User: An arginine on a helix of the target, an RbsD/FucU family protein from an uncultured Pseudoteredinibacter, meets a cluster of glutamates on this antibody Fv.

Target: MLKKIPDIISPDLLYTLAQMGHGDDIAIVDANFPATSHAQKLIRADASNSDQLLSAILQLMPIDDFSSDSLRVMAMANGELPTIAQDFSRICHFAEDREVLPHGLSRQDFYQQAKNAFCIVATSERRLYANCLIRKGVVPPGSTHS

Starting Fv: VH: QVQLQESGAEVMKPGASVKISCKATGYISFFQIIEWVKQRPGHGLEWIGEINPAAAKSYYNEKFKGKATFTADTSSNTAYMQLSSLTSEDSAVYYCARHTSEDYYWGQGTTLTVSS VL: DIELTQSPATLSVTPGDSVSLSCRASQSVSNYLHWYQQKSHESPRLLIKYLSQLDSGIPSRFSGSGSGTDFTLSINSVETEDFGMYFCQQEMSGKITFGGGTKLEIK

A model of the two together, with the target as the first chain:
């Protein structure tokens, strides 16, 4: 156990977050997502819900602020955003102290972008369409934690 | 089944401060965002703000900045709202609520009466 | 800064009537619009979440519809237990606002 690191962040996930650069994506996906077949790097977080894990990751990882689609979610078949998209957006809003609106992708487009992500984190999340992609940002100069 | 239990009714004098608690009981899991809402007689519902204990951050409706302060104790699953410099306009019922895509629970309300 | 305007302020009906309550947003709130019922001396009760999704245990005579900025709560064949306050709530943009409410009362 480390001070200041959320307990649900595994050593492998912590290492991965540190390896990611500005503009790299991390996908957080539900239990039904085809993670093994789509991941360049797969991390299993089998004891976590997707929103809980996102909250923990964003205590460590900044979100990109140069684009309007830094938070992407899987749209439902009817084109509407899933209800959890608002939870993801609120979590991002708290982490960044600014609005981070969800950008909806079709299931096919989400799969394609997840294939290009630096990492896919597979969770035990049972809610449908509970998937998001987050683009890593930068830590501003002079932003130190004393 | 989750319940939000608020602290009991308060009668306070003008100028005082009060702290209202909101404890989540039942199914205890990841402590999530708690909303605070004010309702005065003859008025609607007013959002005071919210706290995310995991992020250790709060957002306040501009109207309540300086009036309300949120804290939380994650070990006891309890959120707190402190109201300062009380006036008669602070007399209201105050609700806490857990509001996520899956959970829409309201506390029973805490009645605050501010009188001389 | 999203304002919700509910109309009418009061609606007087006889049990068995069908009614519609209006909520208008000052800007689009997508489908992040919820409806609550509040009876005297009780906490608000969620009726409809995300525009049209009926919450668990809510009678099917309640329904929600609308889009973007104009939203409607409909009650088919009002029952005596339905009288009370109704309000809409939005959660777009990380700030929550409530409408001013509509009182549903017996004629």

What surrounds that arginine?

Expert: It is Arg90, numbering sequentially along each chain. The target's Gln86, His93 and Phe94 share its helix, with loops on either side. All structures and outcomes here are computed, so experiments might show different effects.

User: Heavy-chain Tyr59 lies against the target's His93 and Phe94 and hydrogen-bonds to Asp97 and the His93 backbone. Tell me whether Y59K affects binding.

Expert: It seems to: predicted binding weakens, and the starting design stays. The variant has no reliable docked position. Lysine could pair with an aspartate, but probably cannot replace the ring's flat surface.

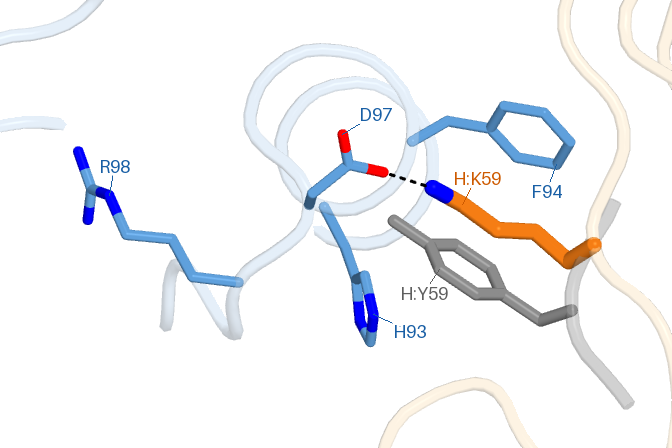
Heavy-chain Y59K near His93, Phe94 and Asp97, with the old side chain gray, the new one orange and target residues blue. These views use one predicted model apiece and draw its polar contacts as dashes; the description keeps to bonds found in a majority of the models.

User: Light-chain Gly94 only grazes the target's Glu99. Explain what G94L does.

Expert: It enhances predicted binding and is carried forward. Leucine rests on the target's His93 and Glu99, and its backbone hydrogen-bonds to Arg90 and Glu99, although heavy-chain His99 loses its backbone bond to Arg90. The side chain likely fills space that glycine leaves empty.

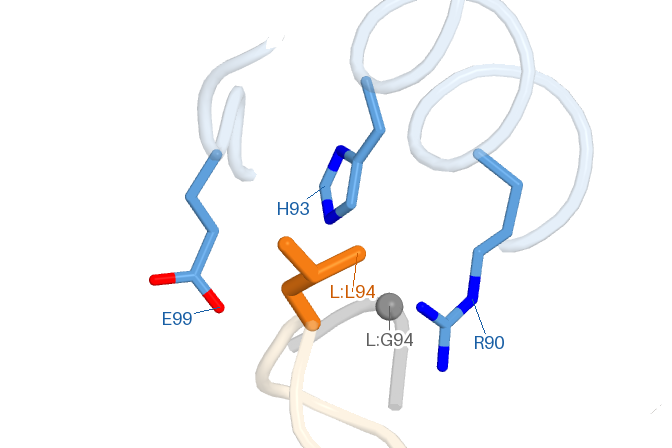
Light-chain G94L with the target's Arg90, His93 and Glu99.

User: Heavy-chain Phe31 sits against the target's Ile91. Does F31L improve binding?

Expert: No, predicted binding is worse, so Phe31 stays. Leucine makes no lasting contact, and a new hydrogen bond from light-chain Tyr50 to the target's Gln86 does not compensate. Leucine is hydrophobic too, but may lack the reach.

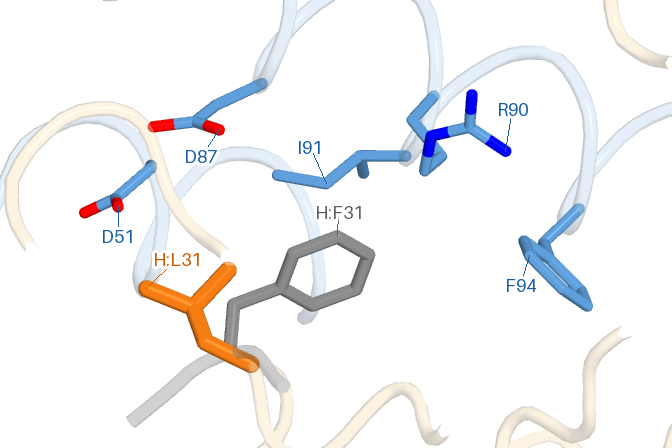
Heavy-chain F31L near the target's Arg90, Ile91 and Phe94.

User: Heavy-chain Phe31, light-chain Tyr32 and light-chain Leu94 touch the target's Ile91, Gln86 and His93/Glu99, respectively. Where does heavy-chain F31Y with light-chain Y32G/L94F stand relative to the best design so far?

Expert: Far behind in predicted binding, so none is kept. The complex has no dependable arrangement. Removing the ring beside Gln86 could be costly, but this trial cannot separate the mutations.

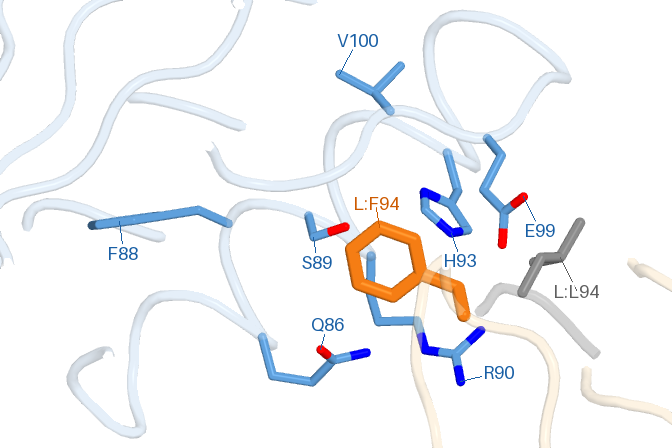
Light-chain L94F, overlaid on the earlier design's pose, near the target's Arg90, His93 and Glu99.

User: Does light-chain Y32F alone, at the tyrosine touching the target's Gln86, make the association less stable?

Expert: No, the modelled association becomes more stable, and Y32F is kept. Phenylalanine still meets Gln86 and adds the target's Leu81 and Ala85. This partly nonpolar patch probably suits a ring without a hydroxyl.

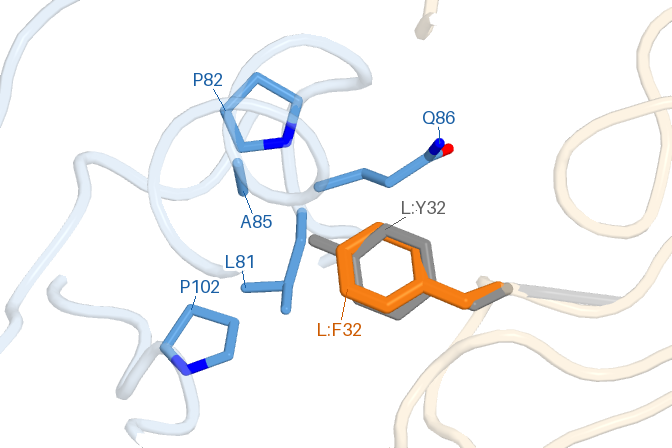
Light-chain Y32F with the target's Leu81, Ala85 and Gln86.

User: Light-chain Ser52 has no persistent target contact. Tell me whether S52Q affects binding.

Expert: It seems to: predicted binding weakens, so serine stays. Glutamine makes no lasting contact either. Heavy-chain Tyr59 stops packing against the target's Asp97, but nothing local explains the result.

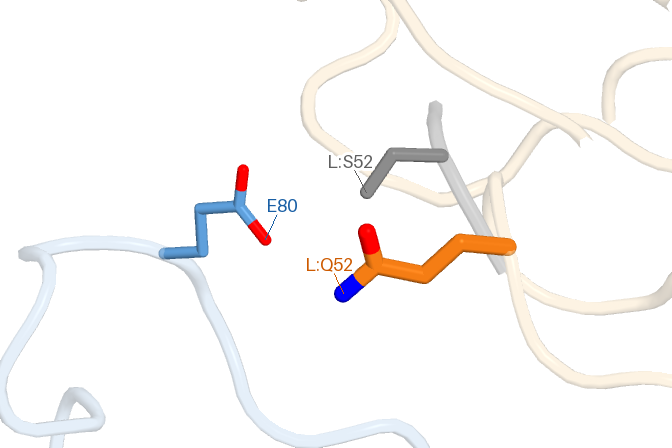
Light-chain S52Q and the target's Glu80.

User: Light-chain Tyr50 covers the target's Thr83 and Gln86, hydrogen-bonding to the latter. Explain what Y50S does.

Expert: It leaves predicted binding about unchanged and is not adopted. Serine gives up those contacts but hydrogen-bonds to Thr83, which may offset the loss.

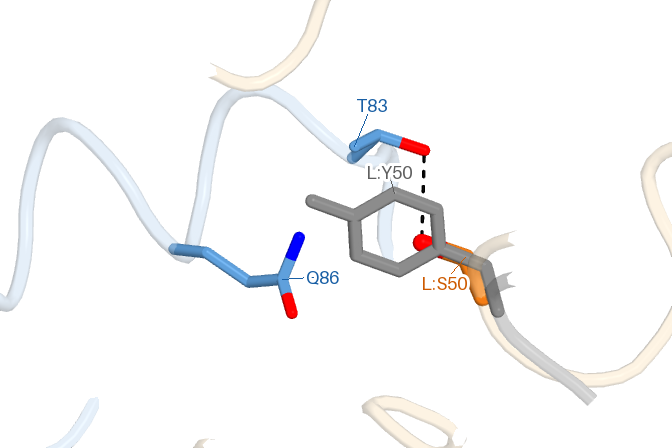
Light-chain Y50S with the target's Thr83 and Gln86.

User: Back at light-chain Ser52, which has no steady partner on the target, does S52T improve binding?

Expert: No, predicted binding is worse, and serine remains. Threonine finds no partner, and heavy-chain Tyr59 again loses its packing against the target's Asp97. Both replacements are larger than serine, which might disturb the loop, but the contacts leave the cause open.

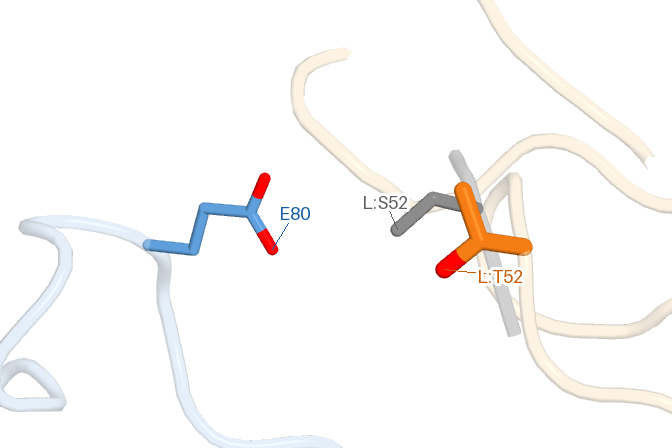
Light-chain S52T and the target's Glu80.

User: Light-chain Asn31 touches the target's Glu80 and hydrogen-bonds to the Leu81 backbone. Where does N31D stand against the best design so far?

Expert: Far behind in the predictions, so Asn31 stays. No trustworthy binding arrangement emerges. Aspartate has nearly the same shape, but it cannot donate a side-chain hydrogen bond, and its charge probably repels Glu80.

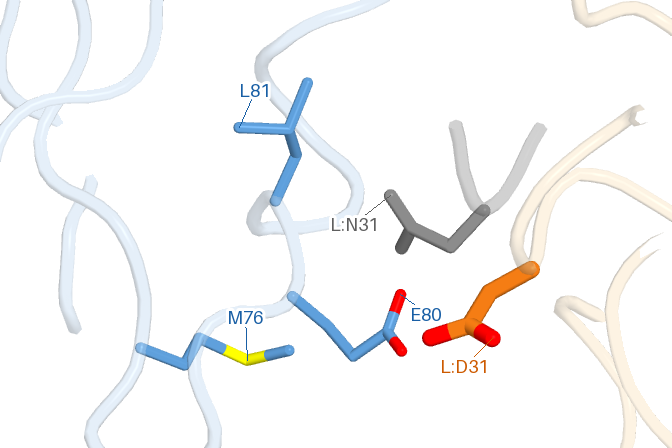
Light-chain N31D near the target's Glu80 and Leu81.

User: Heavy-chain Ile33 touches the target's Phe94, heavy-chain Tyr59 contacts His93, Phe94 and Asp97, and light-chain Ser52 has no stable contact. Does heavy-chain I33K/Y59W with light-chain S52T make the association less stable?

Expert: Yes, it is predicted to be far less stable, and all are discarded. Lys33 presses against the target's Arg90, bringing positive charges together. Trp59 still covers His93 and Phe94 and hydrogen-bonds to His93, but loses Asp97. Thr52 remains out of contact, and heavy-chain Phe30 leaves the target's Gln52. Repulsion is a plausible cause, though S52T is already unfavorable alone and the heavy-chain mutations are not isolated.

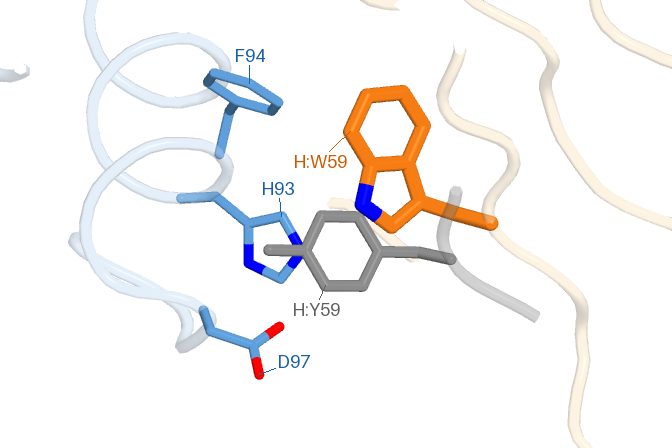
Heavy-chain Y59W with the target's His93, Phe94 and Asp97.

User: Heavy-chain Thr100 brushes the target's Gln86 and Asp87, while light-chain Ile96 rests on Arg90. Tell me whether heavy-chain T100D with light-chain I96F affects binding.

Expert: It seems to: predicted binding weakens, and neither is kept. Asp100 only skims Asp87, and Phe96 still meets Arg90. Heavy-chain His99 gains a hydrogen bond to Arg90, but heavy-chain Glu102 loses its salt bridge with the target's Arg127. That loss or the neighboring acids could matter, and either mutation could be responsible.

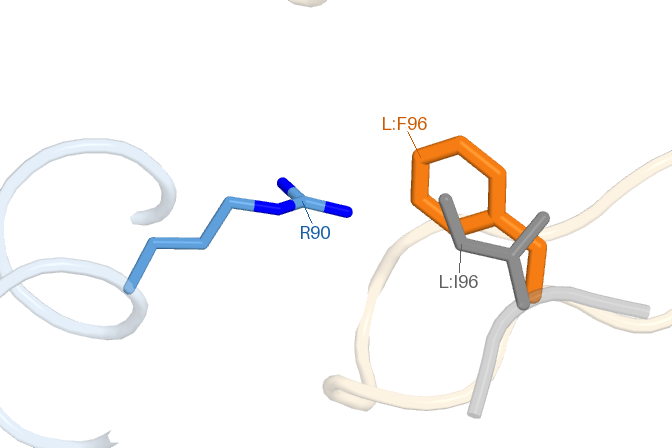
Light-chain I96F beside the target's Arg90.

User: Heavy-chain Asn52 lies against the target's Phe94. Explain what N52L does.

Expert: It enhances predicted binding and joins the best design so far. Leucine keeps that contact, and heavy-chain Phe30 now also reaches the target's Ser55. A nonpolar side chain likely suits the phenyl ring better than an amide, which is costly to strip of water.

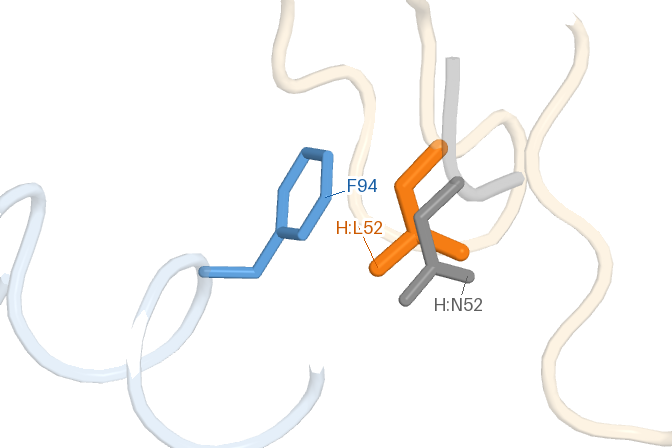
Heavy-chain N52L beside the target's Phe94.

User: Light-chain Ser30 hardly reaches the target's Leu81, and light-chain Met92 sits on Leu101 and Pro102. Does S30Y/M92F improve binding?

Expert: Yes, according to the predictions, and both are carried forward. Tyr30 settles against Leu81, while Phe92 keeps methionine's partners. The rings probably cover these hydrophobic loop residues more fully, though their separate contributions are unknown.

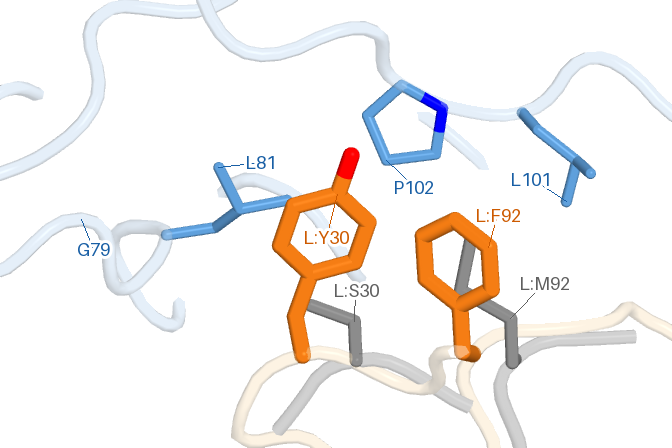
Light-chain S30Y/M92F with the target's Leu81, Leu101 and Pro102.

User: Light-chain Leu51 grazes the target's Glu80. Light-chain Glu91 hydrogen-bonds to Gln86 and forms a salt bridge with Arg90, and light-chain Leu94 contacts His93 and Glu99. Where does L51Q/E91D/L94Y stand against the best design so far?

Expert: Ahead in predicted binding, so all are kept. Gln51 hydrogen-bonds to Glu80. Asp91 still bonds to Gln86 but trades the Arg90 salt bridge for a hydrogen bond from its own backbone. Tyr94 retains leucine's contacts and also packs against Arg90. Heavy-chain Glu50 likewise loses its Arg90 salt bridge and bonds to the target's His93, while light-chain Phe32 gains contact with Thr83 and Tyr50 with Gln86. The added packing and hydrogen bonds may outweigh the lost charge pairs, but no single mutation can be credited.

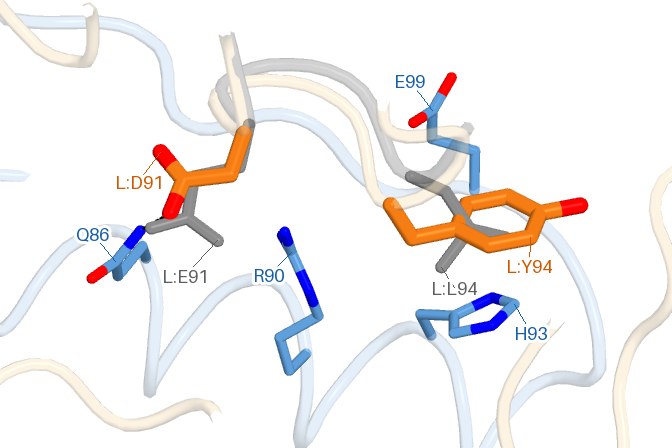
Light-chain E91D/L94Y with the target's Gln86, Arg90, His93 and Glu99.

User: Which design is best overall?

Expert: The one carrying heavy-chain N52L and light-chain S30Y/Y32F/L51Q/E91D/M92F/G94Y. It is predicted to bind far better than the start, with a confidently modelled interface.

Final Fv: VH: QVQLQESGAEVMKPGASVKISCKATGYISFFQIIEWVKQRPGHGLEWIGEILPAAAKSYYNEKFKGKATFTADTSSNTAYMQLSSLTSEDSAVYYCARHTSEDYYWGQGTTLTVSS VL: DIELTQSPATLSVTPGDSVSLSCRASQSVYNFLHWYQQKSHESPRLLIKYQSQLDSGIPSRFSGSGSGTDFTLSINSVETEDFGMYFCQQDFSYKITFGGGTKLEIK

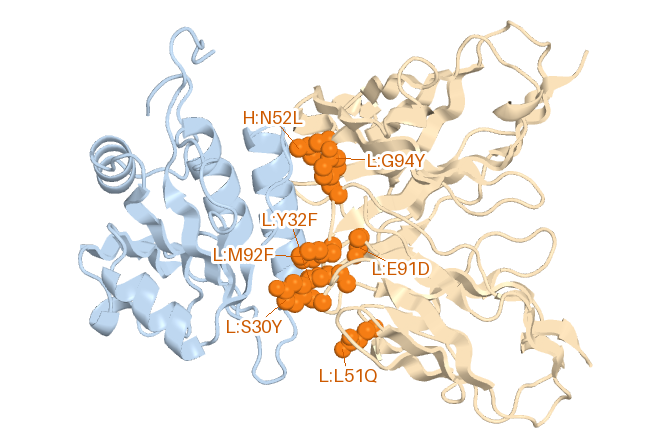
The final complex, with the target pale blue, the binder pale orange and side chains that differ from the start as orange spheres.

User: What does this target want from a binder?

Expert: The predictions favor hydrophobic cover for the target's Ile91 and Phe94, supplied by heavy-chain Phe31, Ile33 and Leu52, with heavy-chain Tyr59 spanning His93 to Asp97. On the light chain, they favor a sizable side chain at 94 against the target's His93 and Glu99, and phenylalanine at 32 against Leu81 and Gln86. Rings at light-chain 30 and 92, tested only together, suit the target's Leu81, Leu101 and Pro102.

Polar contacts complete the modelled interface. Light-chain Asn31 and Gln51 offer neutral hydrogen-bonding groups to the target's Glu80–Leu81 loop, while heavy-chain Ser101, Lys57 and Glu102 meet Asp87, Asp97 and Arg127, respectively. The target's Arg90 ends up held by packing and hydrogen bonds, so its original salt bridges do not all appear necessary.

The predictions argue against an acid at light-chain 31, enlarging light-chain Ser52, and replacing the rings at heavy-chain 31 and 59 with leucine and lysine, respectively. Less certainly, they also disfavor a positive charge beside the target's Arg90.